# Mutating a minibinder against a DUF4410 protein

The target is the DUF4410 domain-containing protein from *Niveibacterium umoris*.

Target sequence: MLALASAACTMNPPPYATSFQNVQKIKKLQQPVKVGTFDLGSNELAKISLRANTMKPAQGSFADYVRGAAIAELQQGNKLATDGDNELIATVTENMLDSTGFETGHGRMAARFTLKRGSATSFNKTLTANVDWPSSFVGSIAIPNAVNAYPDLVEKLLGNLWSDPDFVNALK

Starting binder: SLKFTGPLTLEERNELVNIMEINVFKVLGEIAEEYGVSLEDLPEKLLTKEIGEMLFEAVRGADTEEEFKAAFREFAISYYFKNQ

Structure prediction before any mutation:
Amino acid sequence: MLALASAACTMNPPPYATSFQNVQKIKKLQQPVKVGTFDLGSNELAKISLRANTMKPAQGSFADYVRGAAIAELQQGNKLATDGDNELIATVTENMLDSTGFETGHGRMAARFTLKRGSATSFNKTLTANVDWPSSFVGSIAIPNAVNAYPDLVEKLLGNLWSDPDFVNALK
Amino acid sequence: SLKFTGPLTLEERNELVNIMEINVFKVLGEIAEEYGVSLEDLPEKLLTKEIGEMLFEAVRGADTEEEFKAAFREFAISYYFKNQ
Repeated sequence: MLALASAACTMNPPPYATSFQNVQKIKKLQQPVKVGTFDLGSNELAKISLRANTMKPAQGSFADYVRGAAIAELQQGNKLATDGDNELIATVTENMLDSTGFETGHGRMAARFTLKRGSATSFNKTLTANVDWPSSFVGSIAIPNAVNAYPDLVEKLLGNLWSDPDFVNALK
Repeated sequence: SLKFTGPLTLEERNELVNIMEINVFKVLGEIAEEYGVSLEDLPEKLLTKEIGEMLFEAVRGADTEEEFKAAFREFAISYYFKNQ
């Protein structure tokens, strides 16, 4: 047992759980999607500062976290392709959790999603998501609450993608 | 909900709230001992959303931990005794 608790140094968001609502949106897509590269738009997005603590993904980057979430939802909705014409790629451009509020925490994520069909771009749009959660002055409450809100932020971002009319039309 | 579009950056707010968390209960303990008052009302009232933003504004000018403690002490005493 480590004498030094890792909560004071680095924290990880919980594993992403697929969203029933997102999976229902995916089932309505008319074509399957192959998932390509998801990247961070800058190195500054590689970690999230939560007061005196740092949050980093357990493996890879936050872009890999979002990519894994997208793959899992597409798979559960029977729209994940391993080969095919439609390739989804993304660049995460905003990746923020604000744990400094005494009552409410705020999170924001933005990513540019591109859908390629062969060599052509059939969809290219920056989408955003925002979430709020209960916070506290007390760091031992505020920081875990911010960490636990990260999957909800990713869920909202992906939900906005799966239901975007231009994205849906690009897969008709 | 409250939007944080003021002059403080998120990085600065992270630093200030960490300093607050370390020092607030220490300073409140000193006030409680000096004036013979209970702490139970003061933390709950001072550490709310609305009062917290006033507190950020009151301490944002502090360049040292000692300046922070002095500014916080002045804020807490002023608030507590004006609201009794």

Every structure and outcome here is a computed prediction, with no binding measurement behind it.

## Asn14Gly, Glu21Arg, Leu47Arg

Q: How does the binder fare with Asn14Gly, Glu21Arg and Leu47Arg?

A: Computed binding goes down sharply, and no reliable complex emerges. In the starting design, our baseline, Asn14 hydrogen-bonds to the backbone of target Arg51, Glu21 forms a salt bridge with that arginine, and Leu47 rests against target Phe137. Any of these replacements could be responsible.

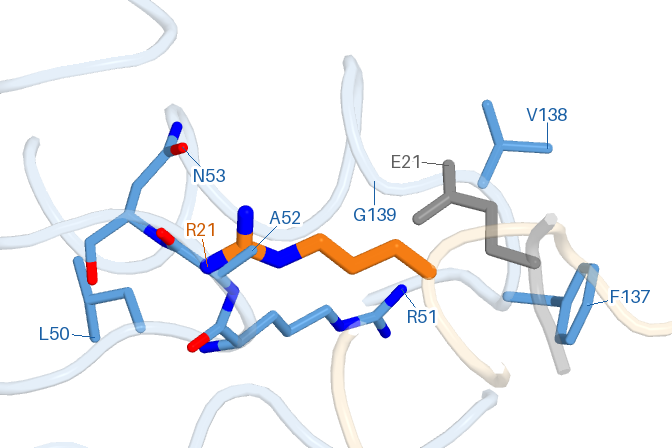
Glu21Arg overlaid on the earlier pose near target Arg51 and Gly139, with the old side chain gray, the new one orange and target residues blue. Throughout, dashed lines are the polar contacts of just the one model drawn; some don't hold up in repeat predictions, and the text doesn't count them.

## Arg13Val

Q: What does Arg13Val do?

A: It is predicted to be highly damaging, leaving the binder's placement uncertain. Arg13, in the first helix, hydrogen-bonds to target Thr100 and lies against it. Valine probably lacks both the reach and the hydrogen-bond donors needed here.

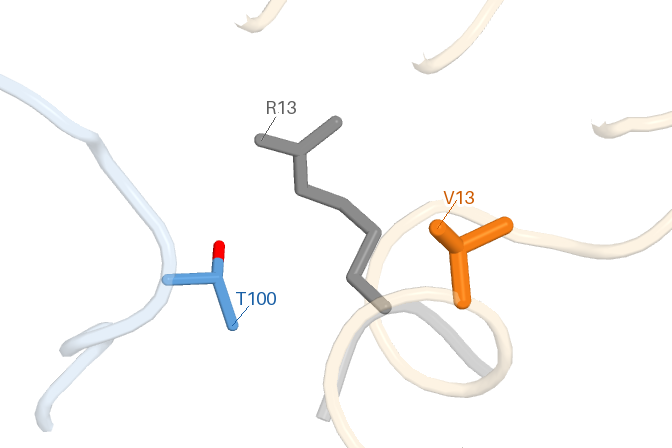
Arg13Val overlaid on the earlier pose beside target Thr100.

## Glu21Arg

Q: What about Glu21Arg alone?

A: It is computed to be very unfavorable, with no dependable pose. From the first helix, Glu21 pairs with target Arg51 and hydrogen-bonds to the backbone of target Gly139. Arginine likely brings like charges together, and its side chain cannot accept that hydrogen bond.

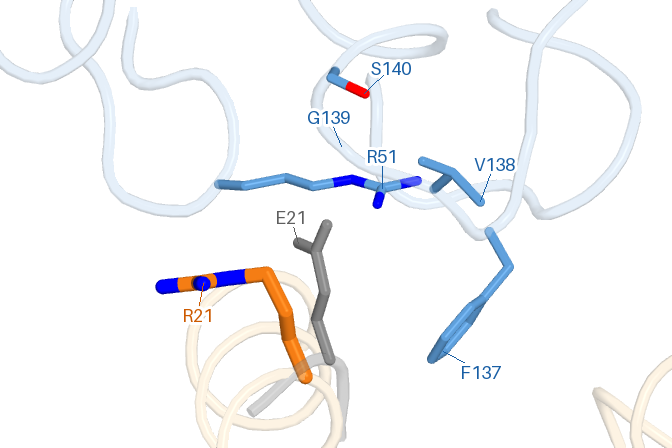
Glu21Arg overlaid on the earlier pose near target Arg51 and Gly139.

## Asn18Ile

Q: How does Asn18Ile compare with the baseline?

A: It is predicted to be neutral and is not kept. Asn18, in the first helix, only grazes target Ala52. The greasier isoleucine settles against target Arg51 and Ala52, and binder Met20 gains target Phe102, yet the added packing brings no clear benefit.

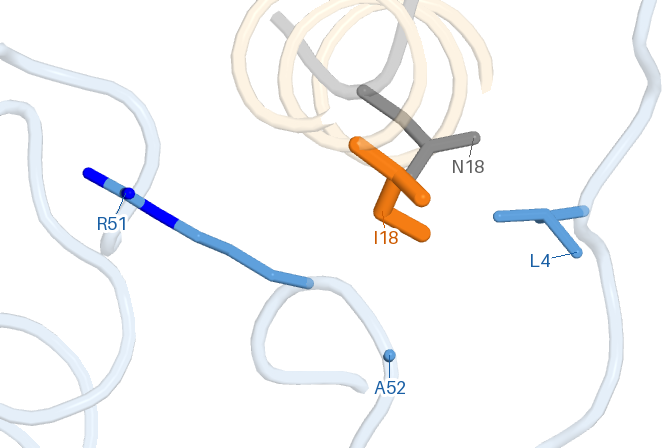
Asn18Ile beside target Arg51 and Ala52.

## Asn14His

Q: What happens with Asn14His?

A: The variant underperforms in silico. Histidine keeps the first-helix asparagine's hydrogen bond to the backbone of target Arg51, adds bonds to target Ser99 and the Ser49 backbone, and packs more widely. These contacts do not explain the decline, though burying a larger polar ring may carry a cost.

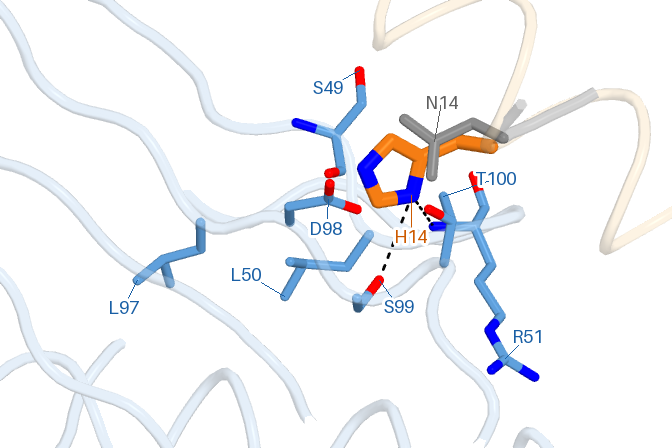
Asn14His among target Ser49, Arg51, Ser99 and Thr100.

## Val17Leu, Asn18Asp, Glu21Lys

Q: What follows from Val17Leu, Asn18Asp and Glu21Lys?

A: The set is predicted to be strongly deleterious, and the pose becomes unreliable. Val17 sits against target Arg51 and Thr100, where leucine adds bulk, while Asn18 is peripheral. Charge reversal at binder position 21 is a plausible cause, though this step does not isolate it.

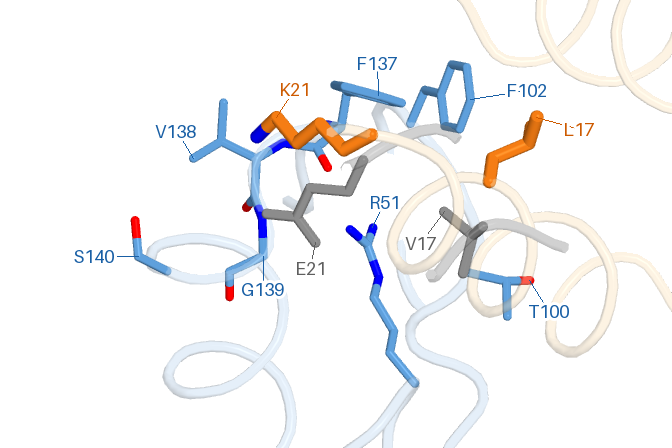
Glu21Lys and Val17Leu overlaid on the earlier pose near target Arg51, Thr100 and Gly139.

## Arg13Trp, Glu21Leu, Lys49Arg

Q: Where do Arg13Trp, Glu21Leu and Lys49Arg lead?

A: Computed binding drops steeply, without a trustworthy complex. Tryptophan replaces the flexible partner of target Thr100 with a rigid ring, and leucine cannot make Glu21's polar contacts. Binder Lys49, whose backbone hydrogen-bonds to target Glu103, changes more conservatively. Their separate effects are unknown.

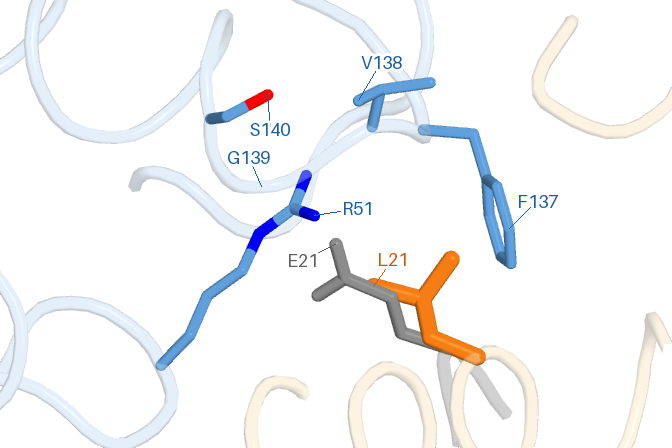
Glu21Leu overlaid on the earlier pose near target Arg51 and Gly139.

## Glu21Ser, Phe25Val, Leu47Asn

Q: What is the effect of Glu21Ser, Phe25Val and Leu47Asn?

A: Together they are computed to be unfavorable, and the binding pose is uncertain. Binder Phe25 and Leu47 both touch target Phe137. A smaller valine and a polar asparagine may cover that ring poorly, while serine lacks glutamate's charge and reach.

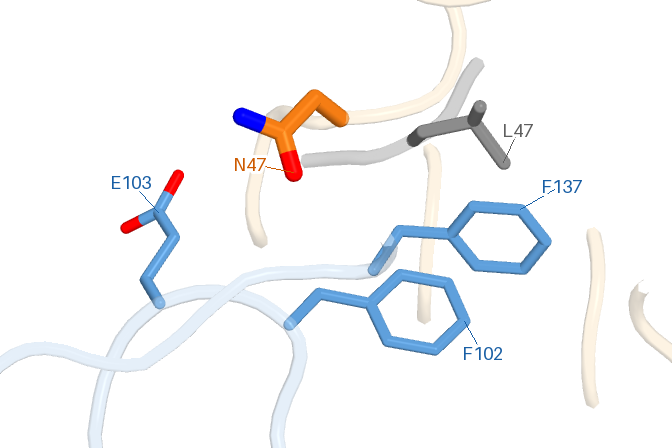
Leu47Asn overlaid on the earlier pose near target Phe102, Glu103 and Phe137.

## Phe4Arg, Glu21Arg, Leu47Phe

Q: How do Phe4Arg, Glu21Arg and Leu47Phe perform?

A: They underperform badly in silico, yielding no credible pose. Binder Phe4, in a loop, has no lasting target contact, while loop residue Leu47 meets target Phe137. Glu21Arg alone produces a similar result, so little can be learned about the other mutations.

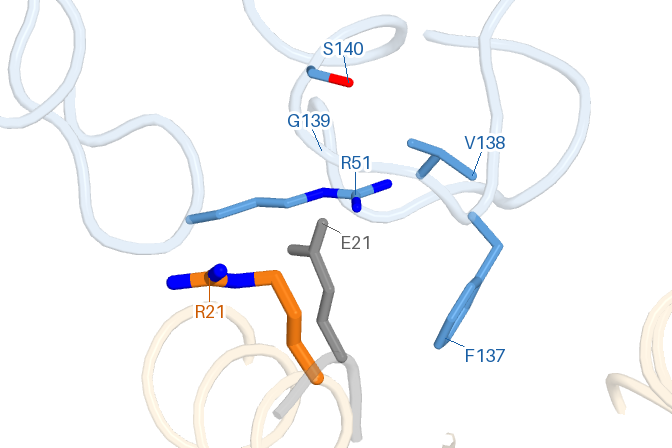
Glu21Arg overlaid on the earlier pose near target Arg51 and Phe137.

## Gly52Leu, Met54Lys, Asp63Glu

Q: What do Gly52Leu, Met54Lys and Asp63Glu bring?

A: Computed binding goes up, and this variant becomes the baseline. In the binder's third helix, Gly52 only brushes target Phe102, whereas leucine packs against target Phe137. Binder positions 54 and 63 have no stable target contact before or after. Binder Met20 also gains target Phe102, and Lys49 forms a salt bridge with target Glu103.

Leucine suits an aromatic neighbor and favors a helix more than glycine does. It is a plausible contributor, but credit belongs to the set.

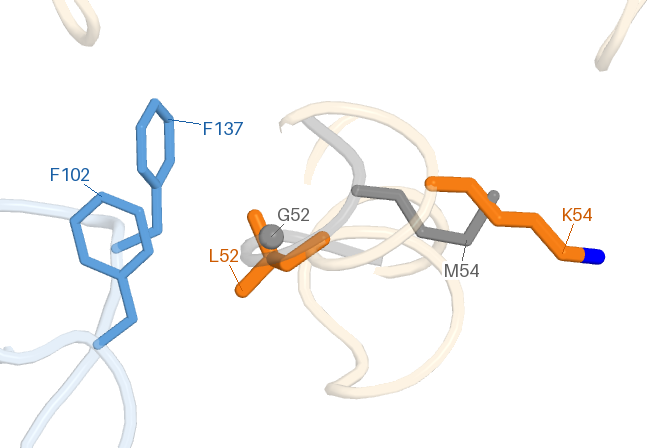
Gly52Leu and Met54Lys near target Phe102 and Phe137, with the old binder overlaid on the new pose.

## Ile19Arg

Q: What does Ile19Arg do to this baseline?

A: It is predicted to be severely damaging. Neither side chain at this first-helix position holds a target contact, but binder Phe56 loses target Phe102. The new charge may disturb the binder's own packing.

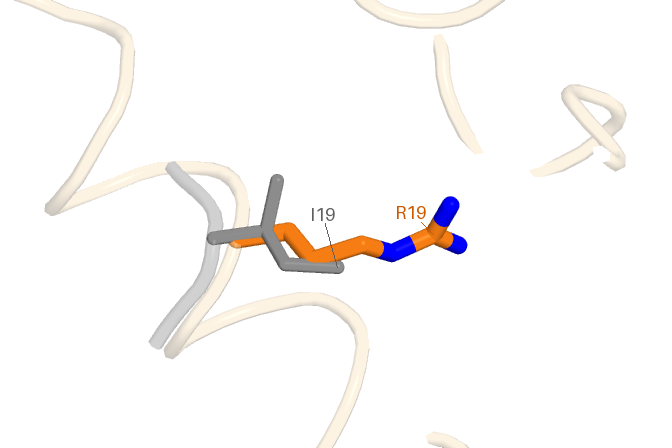
Ile19Arg, with no target residue close enough to draw.

## Leu10His, Asn18Tyr, Phe56Ala

Q: How does the binder respond to Leu10His, Asn18Tyr and Phe56Ala?

A: Computed binding falls a long way. At binder position 10, histidine keeps leucine's contact with target Asp98 but trades packing on target Met96 for a hydrogen bond to the target's Leu97 backbone. Tyr18 touches target Ala52, as the baseline's asparagine does, while Ala56 no longer reaches target Phe102. Lost hydrophobic packing may outweigh the new bond.

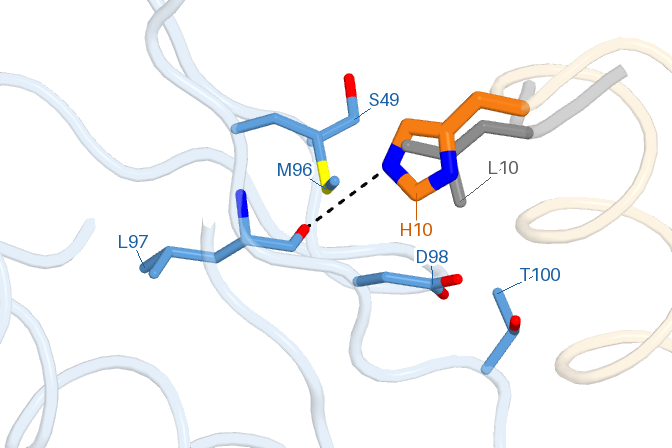
Leu10His beside target Met96, Leu97 and Asp98.

## Lys69Met

Q: What comes of Lys69Met?

A: It is predicted to be beneficial and joins the baseline. Neither lysine nor methionine at this fourth-helix position makes a steady target contact. Elsewhere, binder Phe25 regains target Phe137, and Asn14 loses a contact with target Thr100. The effect appears indirect, and these shifts do not clearly explain it.

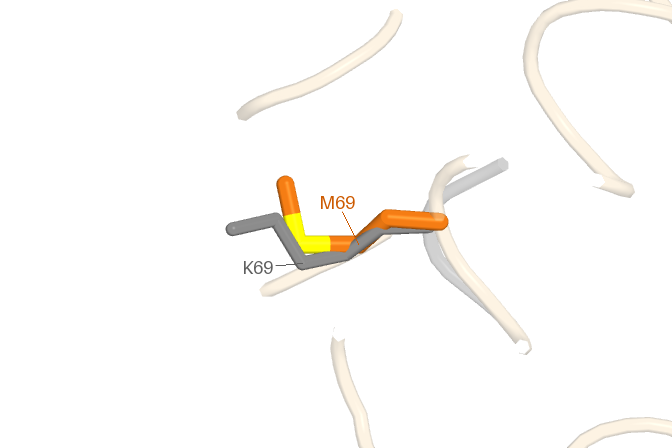
Lys69Met, with no target residue within drawing range.

## Glu21Lys

Q: What happens with Glu21Lys by itself?

A: It is computed to be highly unfavorable, with no reliable placement. In this baseline, Glu21 lies against target Phe137 and Val138 and hydrogen-bonds to the Gly139 backbone, without the earlier salt bridge. That suggests its ability to accept a hydrogen bond matters, something lysine's side chain cannot do.

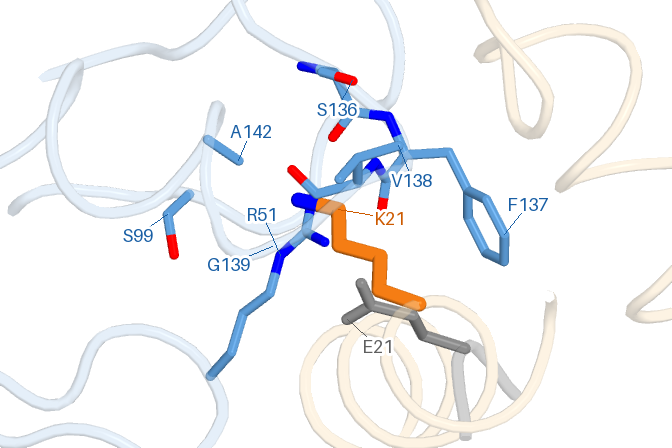
Glu21Lys overlaid on the earlier pose near target Phe137, Val138 and Gly139.

## Ser1Asn, Ala62Ser, Ala71Lys

Q: How do Ser1Asn, Ala62Ser and Ala71Lys fare?

A: The combination is predicted to be very deleterious. These binder positions, in loops and the fourth helix, make no lasting target contact in either form. Binder Asn14 regains target Thr100, but Met20 loses target Phe102 and Phe25 loses target Phe137. A shift in the fold could be responsible.

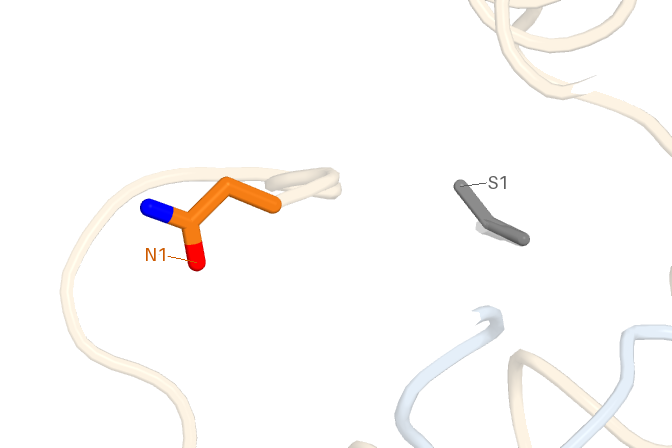
Ser1Asn, with the old binder overlaid on the new pose and no target residue near enough to draw.

## Arg60Lys

Q: And Arg60Lys?

A: It greatly underperforms the baseline in silico. Neither residue at this third-helix position engages the target, yet binder Met20 loses both target phenylalanines and Phe25 loses target Phe137. Since the charge is unchanged, arginine's shape or hydrogen bonding may support the binder's fold.

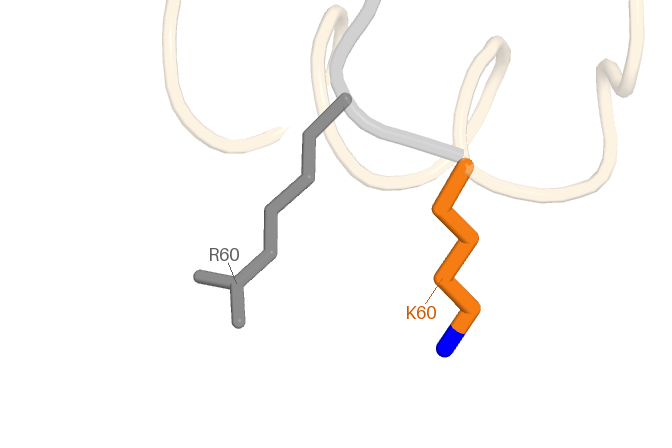
Arg60Lys, with the old binder overlaid on the new pose and no target residue in range.

## The final design

The best design carries Gly52Leu, Met54Lys, Asp63Glu and Lys69Met. It far outperforms the start in silico, with a confidently predicted interface.

Final binder: SLKFTGPLTLEERNELVNIMEINVFKVLGEIAEEYGVSLEDLPEKLLTKEILEKLFEAVRGAETEEEFMAAFREFAISYYFKNQ

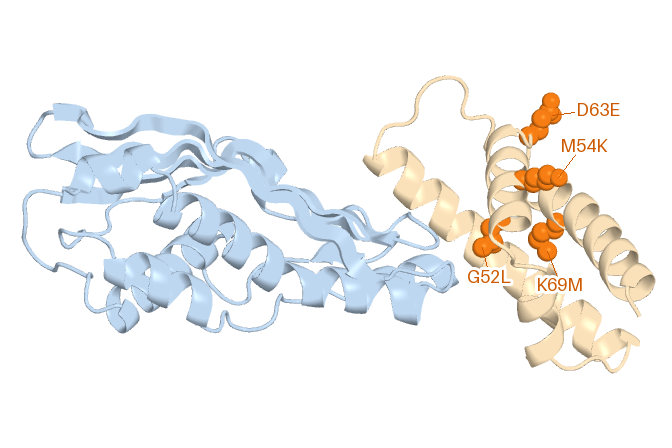
The final complex, with the target pale blue, the binder pale orange and side chains changed from the start as orange spheres.

## What this target wants

The predictions favor hydrophobic cover for the target's loop phenylalanines. Binder Met20, Val24, Phe25, Leu47 and Leu52 surround Phe137, while Val17, Met20 and Leu52 meet Phe102. Binder Leu10 adds packing against target Met96 and Asp98.

They also favor specific polar side chains on the binder: Arg13 for target Thr100, Asn14 for the backbone of target Ser49 and Arg51, and Glu21 for the target's Gly139 backbone. Binder Lys49 complements target Glu103, though it is never tested alone.

The models argue against a positive charge at binder position 21, valine at 13 and histidine at 14, while position 18 tolerates isoleucine. They also favor keeping binder Ile19 and Arg60, whose tested replacements cost packing on the target's phenylalanines even though neither position holds a target contact.